The target was a DUF5666 domain-containing protein from Chloroflexota.

Target sequence: MANSEGPVLLSGGKTVAVAGTAEAIVSASRRVKSVVIIAKSGNTNRVYVGGADVNSATNGGLSAGQSVTIESVEWLDLADIYLNVGFNGEGVDFYAVKA

Starting antibody Fv, numbered sequentially along each chain: VH: QVQLVQSGAEVKKPGASVKVSCKASGYTFTDYHTSWVRQAPGQGLEWMGVINKDGGTRYAQKLQGRVTMTTDTSTSTAYMELRSLRSDDTAVYYCARLDDIRFDVWGQGTTVTVSS VL: DIQMTQSPSSLSASVGDRVTITCRASEDVGGELSWYQQKPGKAPKLLIYAADTLETGVPSRFSGSGSGTDFTLTISSLQPEDFATYYCQQSFSGFTFGQGTKLEIK

Modelled complex:
């Protein structure tokens, strides 16, 4: 018996393996209504959040501990959210509400 | 007032180590990174590394293996130790406060002289 | 590590001149670029951060521009107190400095 009541909260993290290269925050497609993305407190430099072409010129990025919320009226796919960093192993934590 | 006060000048022989202290006051020490920058006589600024507000470190590639940066949060003091000193390590050593973008507050500098 | 190259290494100018100093990064640093002024025997002083944002208390004759790999510091009308060495510094990956530009009185 399937049960779809209420929002299901999921959480995760992503560290960028290759600095200077945009990497998706998840490896598999996941539809969500919203996500809060939080730069890890141990980051030295800023992390840049965006689409597959994100880099340090795309926006101002997130300092350690800063966050951004991304929401959609219908849904968004976590696999379409990318990170770029200046140093390997820097990244984010995230919390999302499933669609 | 925000300030960084460094330990006094040092004279060392090649092969020795030096440890410079940097005492912060006037701000919440654990809200900022602390970075170290050196300047050889007549030369430019050289970034040495950073100790993050949570204690993690990143060092300039040139100094990997020879430098250690630490903090004592109970005294709001940062330390930089440079080992296996050579004559070309003669420089003024600065600590600076860093919020992951810019060095907005600098210490007065500590002269380290390495000579035989 | 990202290399920062400044141009020129030195220049001579007169009070009232407009001066431009350039900085090139070996890799794209976006807008993560700061400018510092240093006078002999003193610690560096922050002038500009985020490529074009003036630090509090810095005179408006200083301005910065650029993004990516090419950046410029401009002093619109030199004053006697502006003769110093100027450094750019990237903050995308670590915090490396350019080699400096010495601005001398003509």

All structures and binding effects described here were computed, and none was measured experimentally.

## Step 1: light-chain F95L

Light-chain F95 rested against target T44. With the starting design as the baseline, F95L was predicted to show much weaker binding. The variant could not be placed reliably on the target and was dropped. Leucine may have been a poor substitute for the broad aromatic ring.

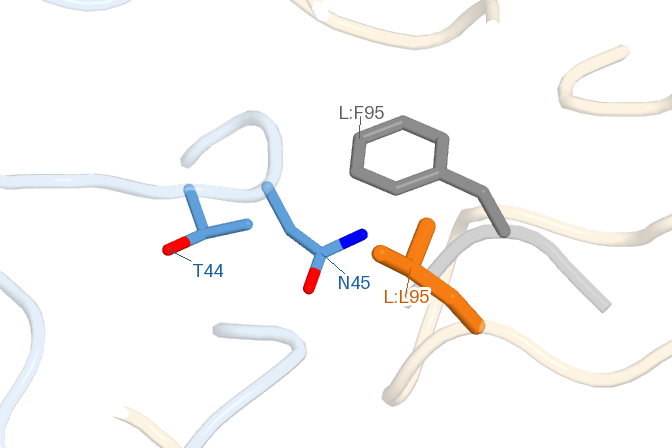
Light-chain F95L, with the old side chain in gray, the new one in orange and target T44 and N45 in blue. Only one of the repeated predictions is pictured each time, with dashes for its possible hydrogen bonds; the text goes by what most predictions agree on, which may be fewer bonds.

## Step 2: heavy-chain R58S

Heavy-chain R58 formed a salt bridge with target E90 and lay against T44 and F87. In the model, the R58S variant seemed to bind far less strongly than the baseline. No clear binding mode emerged, plausibly because serine lacked both arginine's charge and its reach.

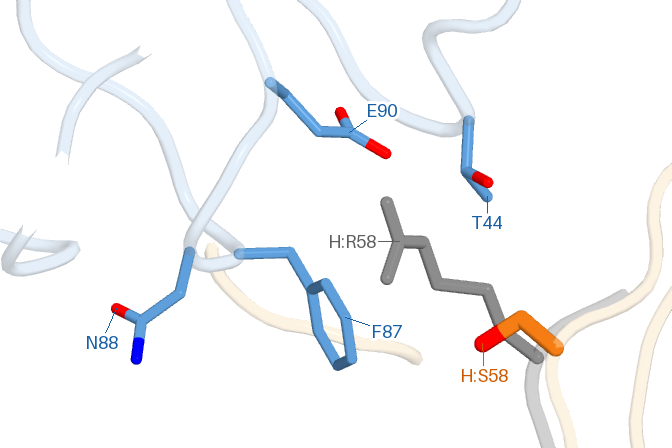
Heavy-chain R58S overlaid on the baseline pose, near target T44, F87 and E90.

## Step 3: light-chain G94R

Light-chain G94 hydrogen-bonded through its backbone to target N45. Against the baseline, G94R sharply lowered predicted affinity. The complex was too uncertain to interpret, but this part of CDR-L3 may have needed glycine's small size or flexibility.

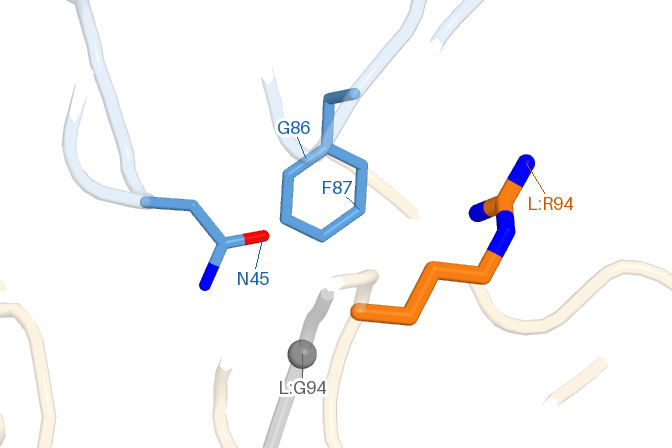
Light-chain G94R beside target N45, G86 and F87.

## Step 4: heavy-chain N52T, light-chain S91Q

Heavy-chain N52 hydrogen-bonded to target T44 and the G42 backbone, while the backbone of light-chain S91 bonded to target N45. Together, N52T and S91Q were expected to be highly detrimental to binding. Neither could be blamed alone, and there was no dependable structure to explain the loss.

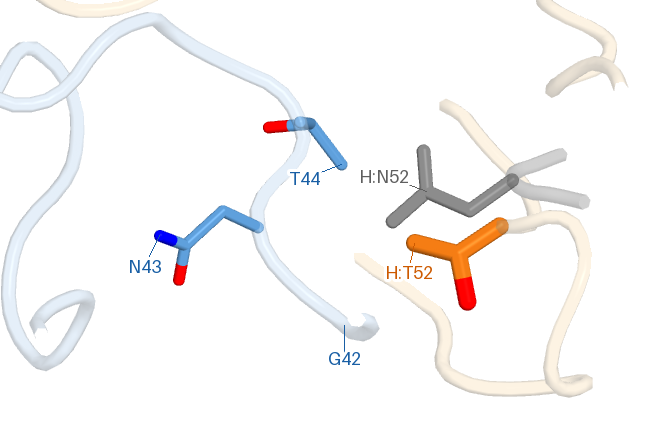
Heavy-chain N52T beside target G42, N43 and T44.

## Step 5: heavy-chain R58S, light-chain D28E

Heavy-chain R58 paired with target E90, whereas light-chain D28 only grazed target N55, S56 and A57. The variant with R58S and D28E was predicted to show much weaker binding than the baseline. Its placement was unresolved. R58S had done similar damage alone, so the effect of D28E remained unknown.

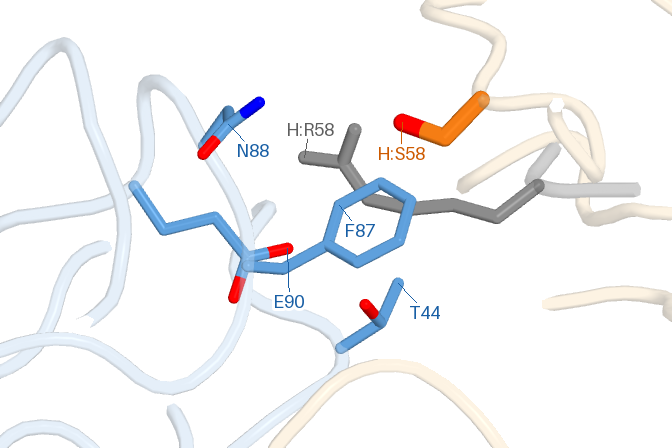
Heavy-chain R58S near target T44, F87, N88 and E90.

## Step 6: light-chain S93L

Light-chain S93 touched target G86 and hydrogen-bonded to its backbone. As modelled, the S93L variant seemed to bind more strongly than the baseline, and replaced it.

Leucine gave up the hydrogen bond but reached target A19 as well as G86. Covering these small residues with a nonpolar side chain probably outweighed the loss. Elsewhere, heavy-chain R58 gained a bond to the target G42 backbone, and heavy-chain D100 stopped packing against target S63.

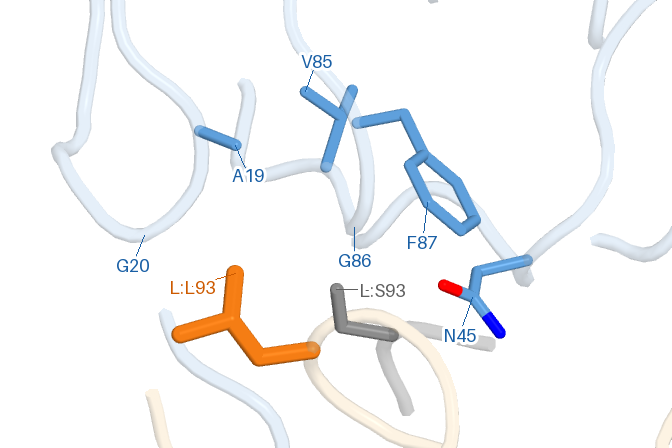
Light-chain S93L among target A19, G20, G86 and F87.

## Step 7: light-chain G30E

The backbone of light-chain G30 hydrogen-bonded to target S56. G30E lowered computed affinity far below the baseline. No trustworthy complex resulted, and a charged side chain may simply have fitted badly where CDR-L1 ran so close to the target.

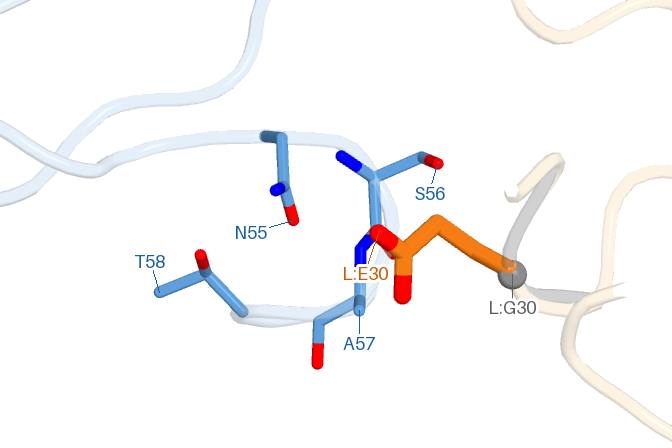
Light-chain G30E overlaid on the baseline pose, near target N55, S56 and A57.

## Step 8: heavy-chain I101G, light-chain F92Y

Heavy-chain I101 leaned on target R46, and light-chain F92 contacted target Y48, N55, S56 and N84. Together, I101G and F92Y were expected to benefit binding, and both entered the baseline.

Tyrosine kept the packing against target Y48, N55 and S56 and hydrogen-bonded to N84, while glycine made no lasting contact. Heavy-chain D100 lost its bond to target S63, and light-chain E32 let go of target Y48. A hydroxyl-bearing ring plausibly suited this partly polar patch, though neither mutation was tested alone.

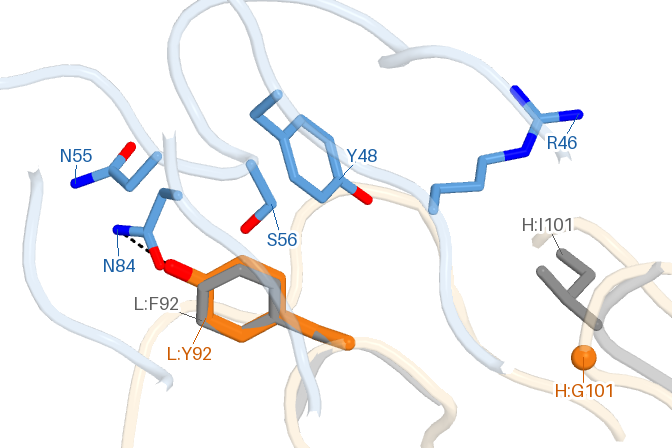
Light-chain F92Y and heavy-chain I101G with target R46, Y48, S56 and N84.

## Step 9: heavy-chain N52T, light-chain S91G

Heavy-chain N52 still bonded to target G42 and T44, and light-chain S91 to target N45. The variant with N52T and S91G was predicted to bind on par with the baseline and was not kept.

Glycine preserved the backbone bond. Threonine lost both of asparagine's bonds but packed against target G42, and heavy-chain H33 and V50 gained contact with target T44, perhaps in compensation. Light-chain Y92 lost its bond to target N84. The result cast suspicion on the bulkier glutamine in step 4, although the baseline had since changed.

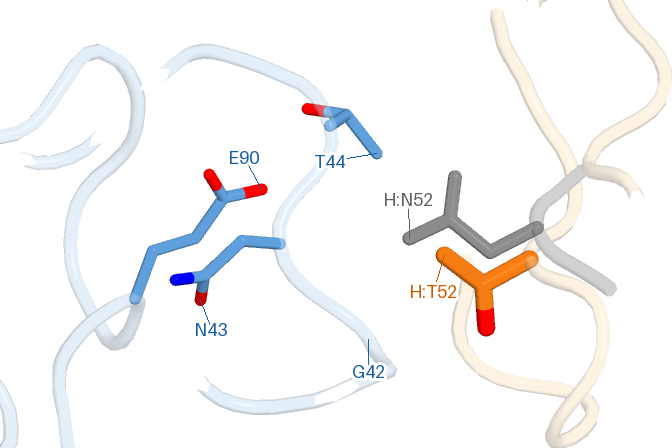
Heavy-chain N52T near target G42, T44 and E90.

## Step 10: heavy-chain K53Y, light-chain D28N

Heavy-chain K53 brushed target S41, while light-chain D28 touched target A57 and bonded through its backbone to S56. In the model, the variant with K53Y and D28N seemed to bind about as strongly as the baseline, which stayed unchanged.

Tyrosine found no stable partner, and asparagine kept the backbone bond. Heavy-chain N52 lost its hydrogen bonds, possibly offset by heavy-chain H33 and V50 settling against target T44.

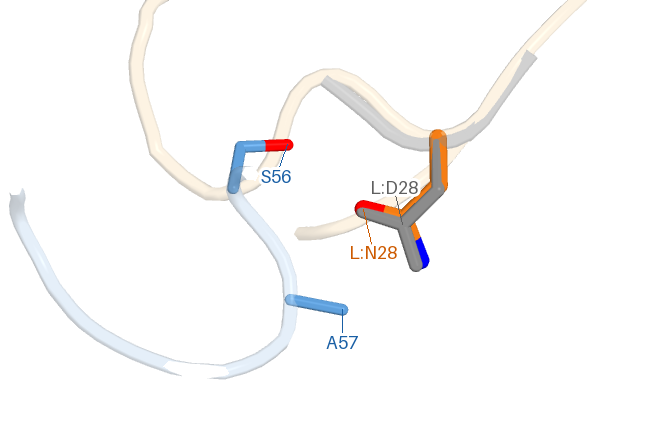
Light-chain D28N beside target S56 and A57.

## Step 11: heavy-chain N52T and D54E

Heavy-chain N52 bonded to target G42 and T44, while heavy-chain D54 scarcely reached G42. Together, N52T and D54E raised predicted affinity and were carried forward.

Glutamate packed against target S41 and hydrogen-bonded to it, probably helped by its extra methylene. Threonine made only faint contact, but heavy-chain H33 and V50 again met target T44. Similar packing had accompanied N52T in step 9 without a gain, which pointed to D54E without isolating it.

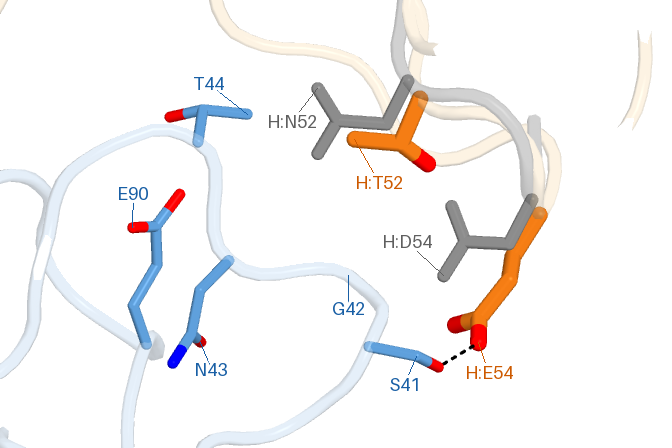
Heavy-chain N52T and D54E near target S41, G42 and T44.

## Step 12: heavy-chain D100Q

Heavy-chain D100 formed a salt bridge with target R46 and touched S63. Relative to the baseline, D100Q was expected to be detrimental to binding. Glutamine kept the S63 contact but lost the salt bridge, suggesting that the negative charge mattered.

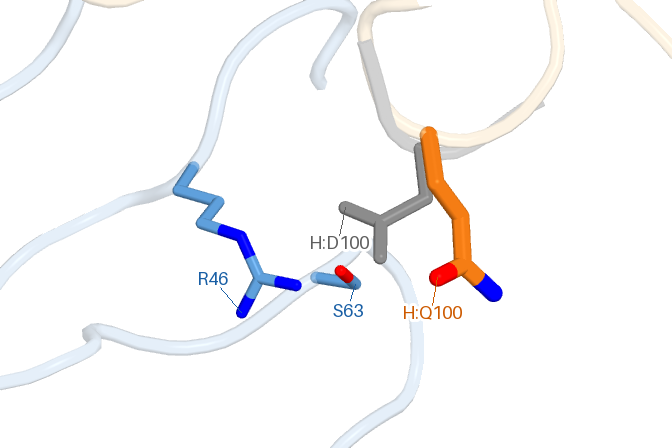
Heavy-chain D100Q with target R46 and S63.

## Step 13: heavy-chain T52E and L98S

Heavy-chain T52 and L98 both skimmed target T44, and T52 also grazed target G42. The variant with T52E and L98S was predicted to show much weaker binding than the baseline.

Glutamate hydrogen-bonded to target T44 but sat near the acidic E90, and serine had no consistent contact. Several surrounding contacts also shifted. Charge repulsion was a plausible cause, though removing leucine could have contributed.

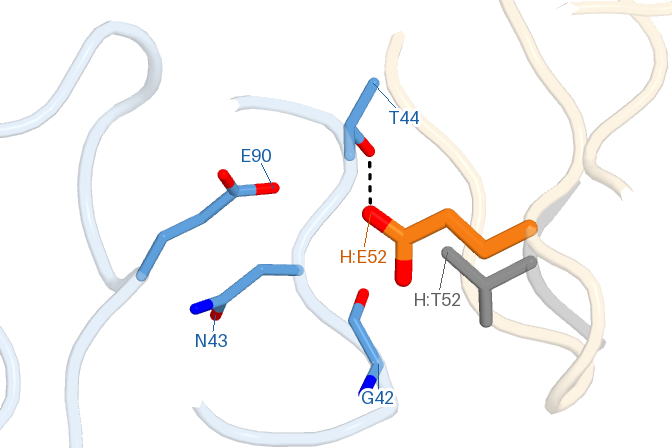
Heavy-chain T52E near target G42, T44 and E90.

## Step 14: light-chain G30D

Light-chain G30 still made its backbone bond to target S56. G30D lowered computed affinity from the baseline. Aspartate touched S56 without that bond, and light-chain F95 lost contact with target N45. As with G30E, either bulk or negative charge could have been responsible.

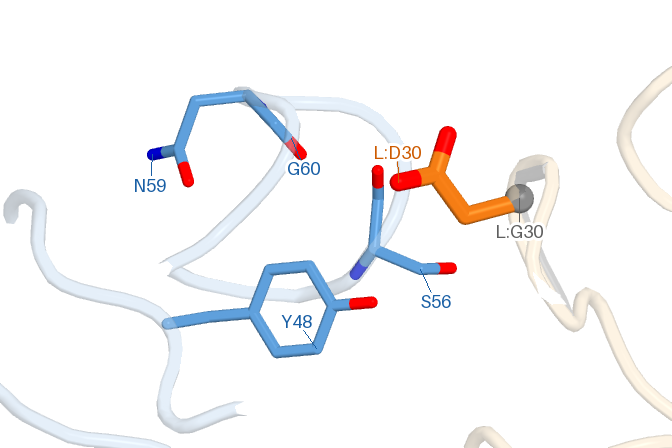
Light-chain G30D among target Y48, S56, N59 and G60.

## Step 15: heavy-chain H33Y and L98W

Heavy-chain H33 lay against target G42 and T44 and bonded to the N43 backbone, while heavy-chain L98 hardly met T44. Together, H33Y and L98W were expected to be detrimental to binding, so the baseline stood.

Tyrosine bonded to the target backbone at S41 and N43, and tryptophan at T44. However, heavy-chain V50 and K53 and light-chain E32 lost packing, so the larger rings may have displaced their neighbours.

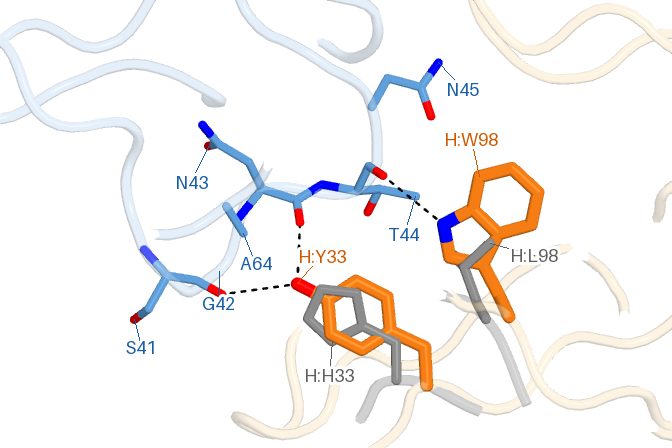
Heavy-chain H33Y and L98W near target S41, N43 and T44.

## The final design and what the predictions favored

The best design came from step 11 and was predicted to bind far better than the start. It carried heavy-chain N52T, D54E and I101G, and light-chain F92Y and S93L.

Final sequence: VH: QVQLVQSGAEVKKPGASVKVSCKASGYTFTDYHTSWVRQAPGQGLEWMGVITKEGGTRYAQKLQGRVTMTTDTSTSTAYMELRSLRSDDTAVYYCARLDDGRFDVWGQGTTVTVSS VL: DIQMTQSPSSLSASVGDRVTITCRASEDVGGELSWYQQKPGKAPKLLIYAADTLETGVPSRFSGSGSGTDFTLTISSLQPEDFATYYCQQSYLGFTFGQGTKLEIK

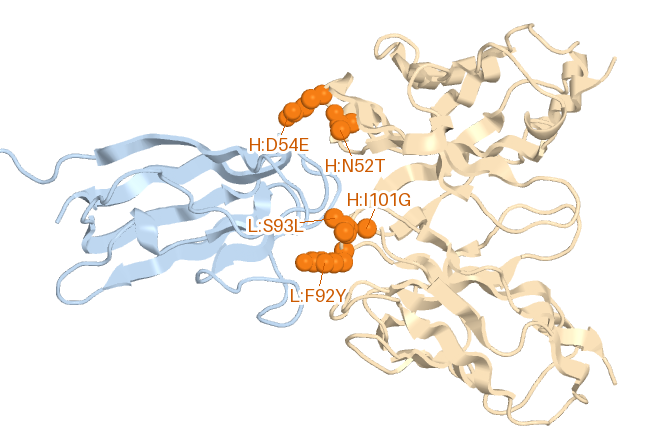
The final complex, with the target in pale blue, the binder in pale orange and the mutated side chains as orange spheres.

The predictions favored complementary charges: heavy-chain R58 against target E90, and heavy-chain D100, joined by light-chain E32, against target R46. In the light chain, they favored an aromatic at 92 against target Y48, a nonpolar leucine at 93 over A19 and G86, and phenylalanine at 95 against T44. Glycine was preferred at light-chain 30 and 94, where the backbone made the bonds, and a small residue appeared to suit 91. Along the target's S41 to T44 loop, the favored heavy-chain combination was H33, a compact neutral residue at 52 and glutamate at 54.

They disfavored removing either heavy-chain salt bridge or putting charged side chains in place of those light-chain glycines. On the evidence of paired mutations only, they also argued against an acid near target E90 and larger rings at heavy-chain 33 and 98, even where these added hydrogen bonds.